# Changing a nanobody against a Streptomyces PRC-barrel domain-containing protein

Target, a PRC-barrel domain-containing protein from Streptomyces: MSDGQSPWVGDLVHDEDTRRRGIVTDVRGGAVWVLRPEWGQGQWASRRPDRLTLIMLREDLRDQV

Starting nanobody, numbered sequentially: QVQLQESGGGLVQPGGSLRLSCAASGFTVSSNSLSWVRQAPGEGREWVSDISSRTGRTYYADSVKGRFTIARDNVKNTLYLLMDSLKSDDTAVYYCARRVLDDRTLRLIYYWGQGTQVTVSS

In silico complex, binder last:
């Protein structure tokens, strides 16, 4: 179980190592965070969740009319 | 219809200030995550600032931190970007954007306005 401080699937984060913003799309084995850029194609991975600064929670990205 | 309409751009000298406005219709600014994004000629889009719908927390790109302020007016249903200490590097078309996470694909879907031109030159 996450301790609630690591980013989770759907969260928007800033990766301090690559200086890129991305959405977490997967967390593999509690060890690898898979990220997708806000726009465009591609993905990257991080093994350092302490270097992923939370920008917005998944629930804050939901639409309400 | 969901629509975003930016205004307030113009020509300004370095060190000057501008206030951009983004009028929203078809949704409320208080209930949606909104951002400012800019695009200089021949370059990709660059995120500038976010405001969280839930918390009202504001976030800024390092390049604008301390100089730009994002704000919203829930009565006028309008998002603002207050820009101070403008530099030539700030020259770009500025877009207001509504972001929605597609839960199925985990992609952000952006609803863009038409943009407003900001030109900083001496």
């Amino acid at each position: 179980m996450s301790d609630g401080q690591s980013p989770w699937v759907g969260d928007l984060v800033h990766d301090e190592d690559t200086r890129r913003r991305g959405i977490v799309t997967d967390v593999r084995g509690g060890a690898v965070w898979v990220l997708r850029p806000e726009w465009g194609q591609g993905q990257w991975a991080s093994r350092r969740p302490d270097r992923l600064t939370l920008i917005m929670l998944r629930e804050d990205l939901r639409d309400q009319v | 219809q969901v629509q975003l309409q930016e205004s307030g751009g113009g020509l300004v000298q370095p060190g000057g200030s501008l206030r951009l406005s983004c009028a929203a219709s078809g949704f409320t600014v208080s209930s949606n995550s909104l951002s400012w994004v800019r695009q200089a000629p021949g370059e990709g889009r660059e995120w500038v600032s976010d405001i969280s719908s839930r918390t009202g927390r504001t976030y800024y790109a390092d390049s604008v931190k301390g100089r730009f302020t994002i704000a919203r007016d829930n009565v006028k249903n309008t998002l603002y970007l207050l820009m101070d200490s403008l530099k030539s590097d700030d020259t770009a078309v500025y877009y207001c954007a509504r972001r929605v996470l597609d839960d199925r694909t985990l992609r952000l879907i952006y609803y863009w306005g038409q943009g407003t031109q900001v030109t900083v030159s001496s």

All structures and shifts in binding are computed predictions, unconfirmed by measurement.

## G26R+V100A+L108F

In the starting nanobody, our first working design, CDR3 residue V100 rests on target D63 and L108 on target I23, E38 and L61. G26 in CDR1 has no stable contact. Do these changes push predicted affinity up or down?

Prediction: Down. The mutant cannot be placed reliably on the target. Phenylalanine may crowd its site, or alanine may give up packing.

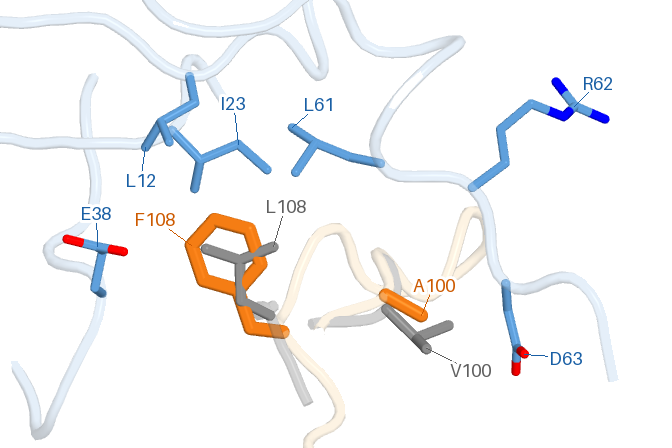
L108F+V100A near target I23, E38, L61 and D63, with old side chains gray, new ones orange and target residues blue. Dashes in these pictures mark polar contacts in a single prediction; some don't hold up in repeat predictions, and the text doesn't count them.

## R54N

R54 in CDR2 forms salt bridges with target E59 and D60. Where does R54N land relative to the working design?

Prediction: On par, and it is not kept. N54 hydrogen-bonds to target D60, whose backbone now bonds to binder S53 instead of S33. These neutral contacts may offset the lost salt bridges.

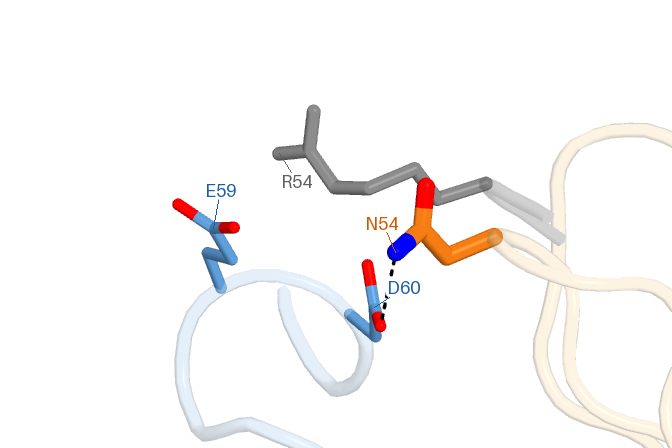
R54N beside target E59 and D60.

## S53N+L106Q

Binder S53 only grazes target D60, while L106 in CDR3 lies against target V9 and T25 and has a backbone hydrogen bond with target R36. Is modelled binding stronger or weaker?

Prediction: Weaker. No dependable structure emerges, but polar glutamine plausibly suits that patch less than leucine does.

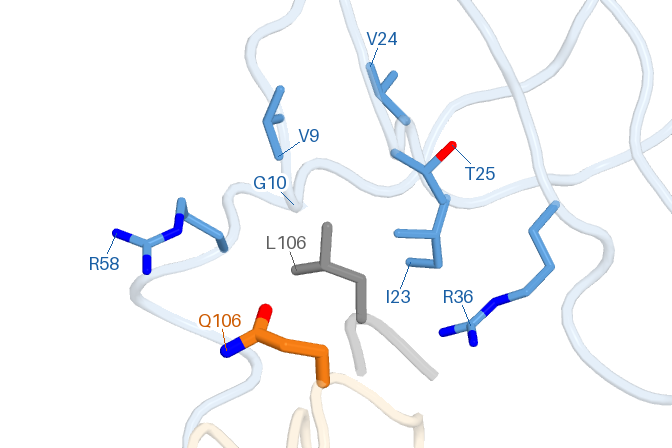
L106Q near target V9, T25 and R36.

## S30R+S52A+Y110F

Binder S30 has no lasting contact, S52 brushes target M56 and D60, and Y110 hydrogen-bonds to target E38 while leaning on W39. In what direction, if any, is binding expected to move?

Prediction: It stays about level, and the working design stands. R30 finds no partner, A52 skims target M56, and F110 packs against target E38 and W39. The tyrosine hydroxyl appears dispensable.

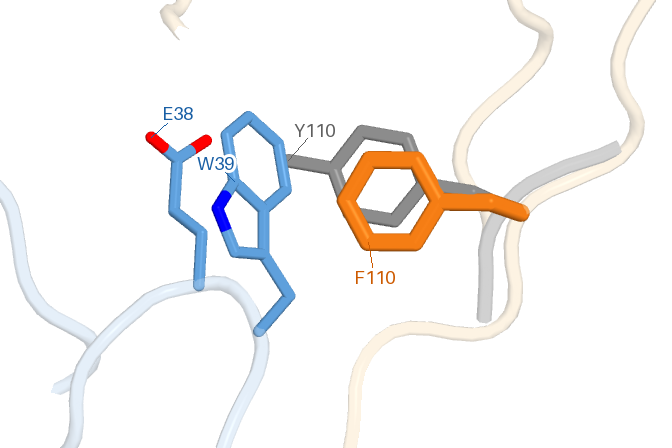
Y110F beside target E38 and W39.

## S52T

S52 in CDR2 sits just within reach of target M56 and D60. Suppose you are considering ordering S52T: is it predicted to bind better or worse?

Prediction: About the same, so serine stays. Threonine's added methyl lets it pack against target M56, and binder Y110 settles onto target E38, without evident benefit.

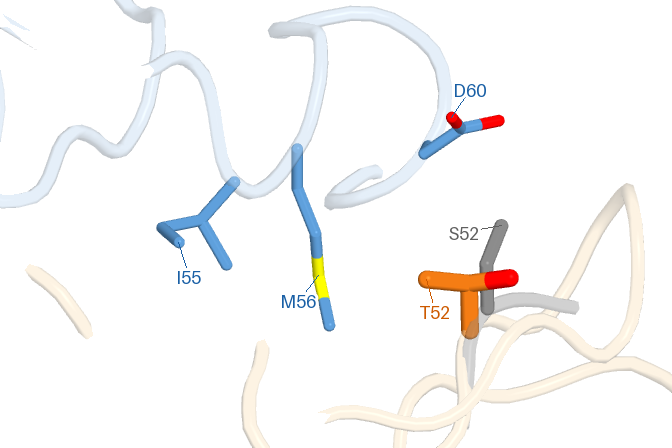
S52T near target I55, M56 and D60.

## L101S+R107V

In CDR3, L101 nestles among target G10, I23, R58 and L61, bonding backbone to backbone with the last. Binder R107 lies against the like-charged target R36. Is computed binding diminished?

Prediction: Yes, diminished. The mutant's placement is uncertain. Losing leucine's hydrophobic packing probably outweighs any relief from charge repulsion, though neither change is tested alone.

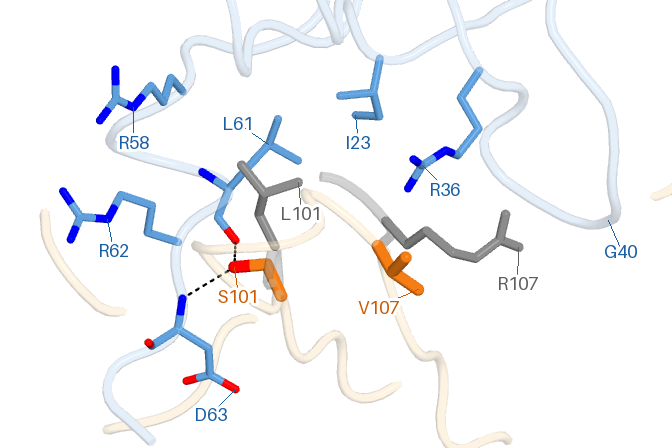
L101S+R107V among target I23, R36, R58 and L61.

## S33W+D50L+L106W

Binder S33 and D50 both touch target M56; S33 also bonds to the backbone of target D60, and D50 pairs with target R21. Binder L106 covers target V9 and T25. Does predicted affinity go up or down?

Prediction: Far down, with no trustworthy structure. Two bulky tryptophans may not fit, and leucine cannot replace the salt bridge.

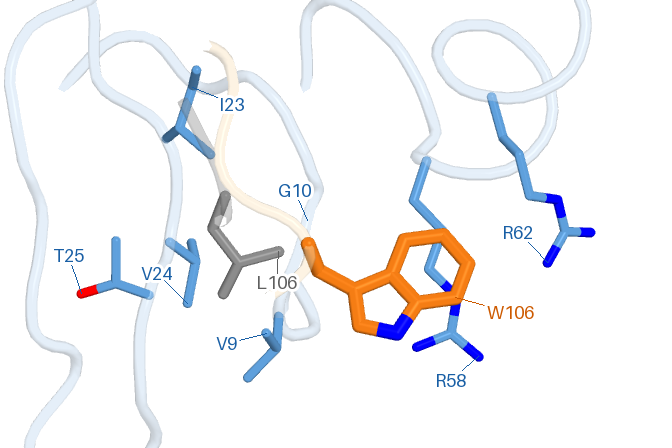
L106W near target V9, T25 and R58.

## Y59W

Y59 in CDR2 lies on target I55 and M56 and hydrogen-bonds to the I55 backbone. Where does Y59W land against the working design?

Prediction: Above it, and it becomes the working design. W59 spans target T53 and I55, suggesting that the broader ring covers this strand better. Elsewhere, binder V2 reaches target V65, while binder S33, D50 and R54 give up some contact.

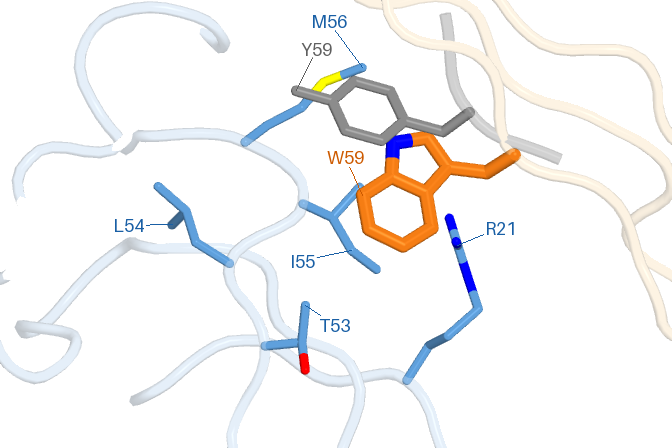
Y59W beside target T53, I55 and M56.

## S52V+Y110F

Binder S52 now only brushes target M56, and Y110 still meets target E38 and W39. Which word fits the mutant's modelled binding, stronger or weaker?

Prediction: Stronger, and both changes carry forward. V52 presses against target M56 and D60, and F110 against target E38 and W39. Binder S33, D50 and R54 recover contacts. Valine may suit the nonpolar methionine better than alanine or threonine did, but those mutants lacked W59, and neither change is isolated here.

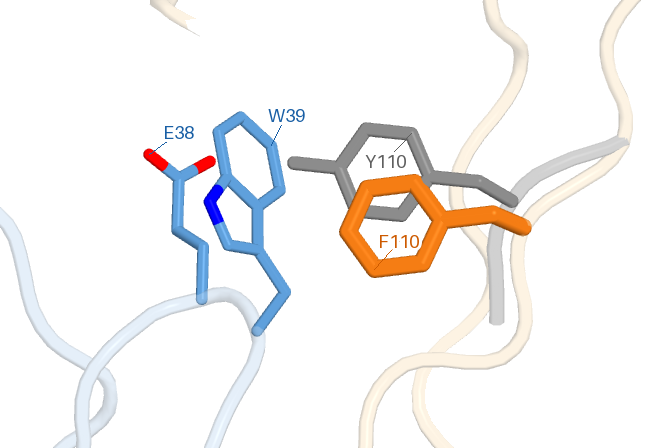
Y110F with target E38 and W39.

## S31E+R54N+L108D

Binder S31 grazes target Q64, R54 pairs with target E59 and D60, and L108 sits among target I23, E38 and L61. Which way, if any, does predicted binding move?

Prediction: Sharply downward. E31 and N54 hold no stable contact. D108 forms a salt bridge with target R36, but binder T105 loses its bond to that arginine and L101 leaves target R58. R54N was tolerated earlier, so a likelier cause is placing a carboxylate at a largely hydrophobic site beside target E38.

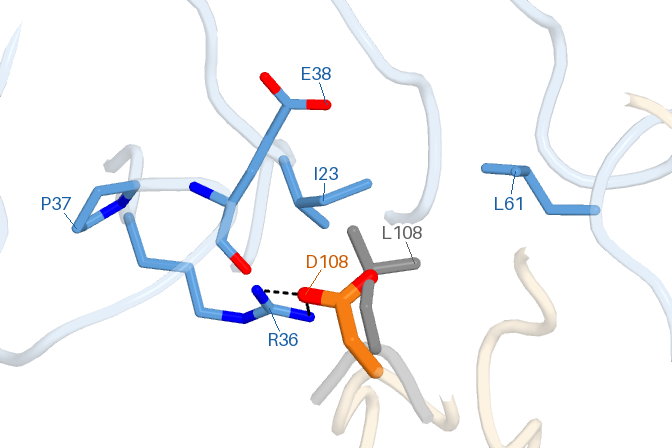
L108D among target I23, R36, E38 and L61.

## R54S+D103L+T105V

Binder R54 has salt bridges to target E59 and D60, as D103 does to target R58. Binder T105 has a backbone hydrogen bond with target R36. Should you expect this mutant to bind better or worse?

Prediction: Worse. Binder S54 and S53 hydrogen-bond to target D60, and V105 keeps the backbone bond, but L103 scarcely reaches target R58. The lost charge pairs probably account for the drop.

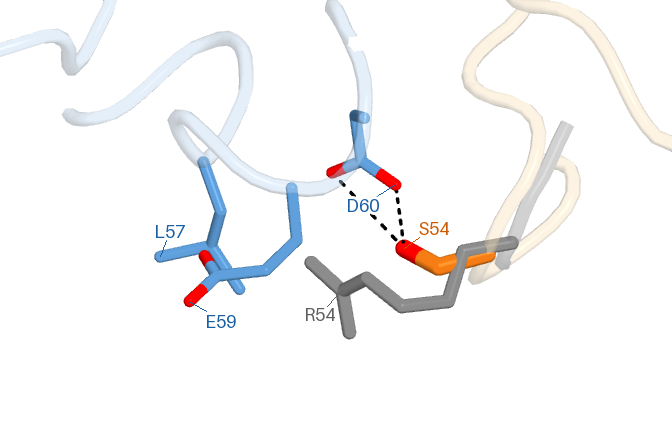
R54S near target L57, E59 and D60.

## T55S+R99T+D103E

Binder T55 has no settled partner. R99 in CDR3 pairs with target E38 and touches M56, but sits near the positive target R21. Binder D103 pairs with target R58. Is computed binding diminished?

Prediction: No, it is enhanced, and all three changes join the working design. S55 remains unengaged, T99 just reaches target L61, and E103 keeps the salt bridge. Binder R54 gains packing against target E59. Relief of repulsion from target R21 is a plausible reason, although the longer acid may also contribute.

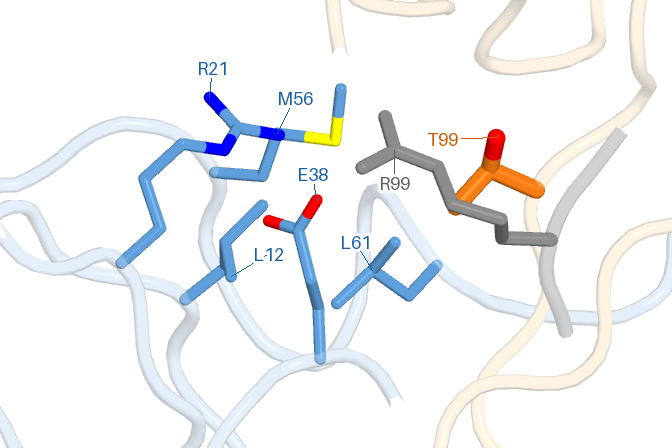
R99T near target R21, E38, M56 and L61.

## R54E+L106F+Y111E

Binder R54 engages target E59 and D60, L106 rests on target V9 and T25, and Y111 skims target D63. Do these changes push predicted affinity up or down?

Prediction: Down. E54 only brushes target Q64, E111 has no stable contact, and F106 shifts onto target V9, G10 and R58, losing the backbone bond with target R36. Binder N32 gains a bond to the backbone of target Q64. Acidic target residues may repel the new glutamates, and phenylalanine may fit less well than leucine.

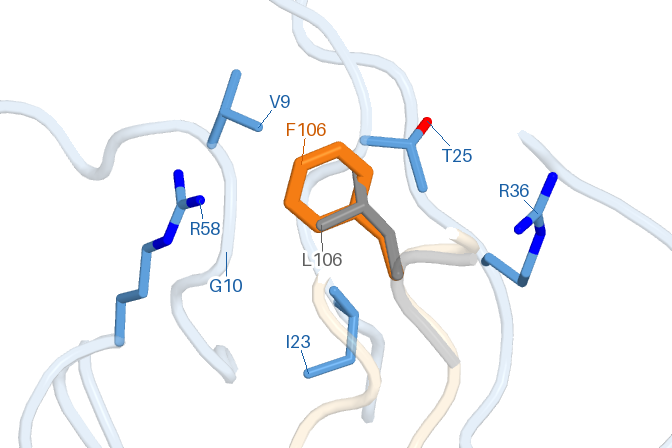
L106F among target V9, G10, T25, R36 and R58.

## V100K+E103D+Y111W

Binder V100 rests on target D63, which Y111 grazes, and E103 pairs with target R58. Where does this mutant fall relative to the working design?

Prediction: Below it. K100 adds a salt bridge to target D63, D103 keeps its own, and W111 is unengaged. These contacts do not explain the decline. Losses elsewhere may: binder V2 leaves target V65, and R54 loses packing and charge pairing at target E59 and D60.

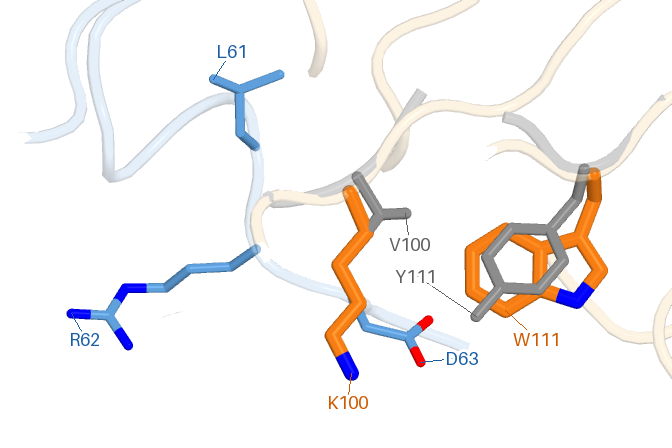
V100K+Y111W near target L61, R62 and D63.

## D50I+W59V

In CDR2, D50 pairs with target R21 and touches M56, while W59 covers target T53 and I55 and now bonds to the I55 backbone. Is modelled binding stronger or weaker?

Prediction: Much weaker. I50 keeps target M56 but loses the salt bridge, and V59 hardly meets target I55. Binder V37 and R54 also lose contacts, while N32 and R57 gain bonds to the target backbone. Removing both the charge partner and the broad ring is the likely cost.

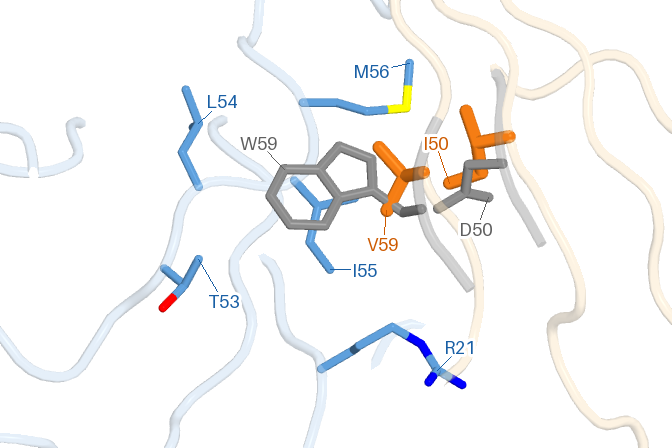
D50I+W59V beside target R21, T53, I55 and M56.

## W59Y

Binder W59 lies across target T53 and I55, and this change restores the original tyrosine. In what direction, if any, is binding expected to move?

Prediction: Downward, so tryptophan stays. Y59 retains the packing and backbone bond at target I55 but misses T53, and binder R54 loses contacts with target E59 and D60. This agrees with the forward change and suggests that tryptophan's wider reach matters.

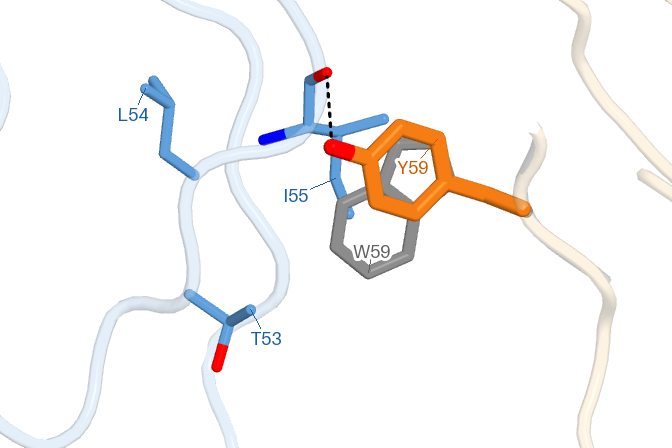
W59Y beside target T53, L54 and I55.

## The final design and what the target wants

The best design carries S52V+T55S+Y59W+R99T+D103E+Y110F. It is predicted to bind far better than the start, with moderate confidence in the modelled interface.

Final sequence: QVQLQESGGGLVQPGGSLRLSCAASGFTVSSNSLSWVRQAPGEGREWVSDIVSRSGRTWYADSVKGRFTIARDNVKNTLYLLMDSLKSDDTAVYYCARTVLDERTLRLIFYWGQGTQVTVSS

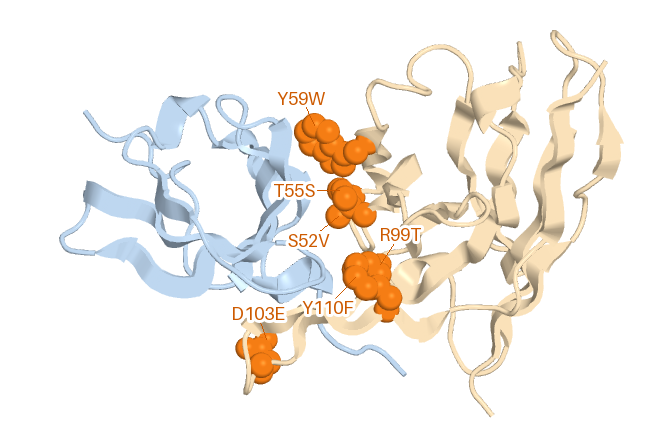
The final complex, with the target pale blue, the binder pale orange and side chains that differ from the start as orange spheres.

The predictions favor hydrophobic packing flanked by matched charges. In CDR3, leucines at 101 and 108 cover target I23 and L61, another at 106 covers target V9 and T25, and an aromatic ring at 110 joins framework V37 and R45 around target W39. In CDR2, tryptophan at 59 is the only gain shown in isolation, while valine at 52 appears to suit target M56.

They also favor acids at binder positions 50 and 103, facing target R21 and R58, and possibly a small neutral residue at 99. Binder position 54 accepts arginine or asparagine beside target D60.

The modelled losses, mostly from combined changes, argue against polar or bulkier replacements for the three leucines, nonpolar replacements for the two acids, a smaller residue at 59, and new negative charge near target E59, D60 and D63.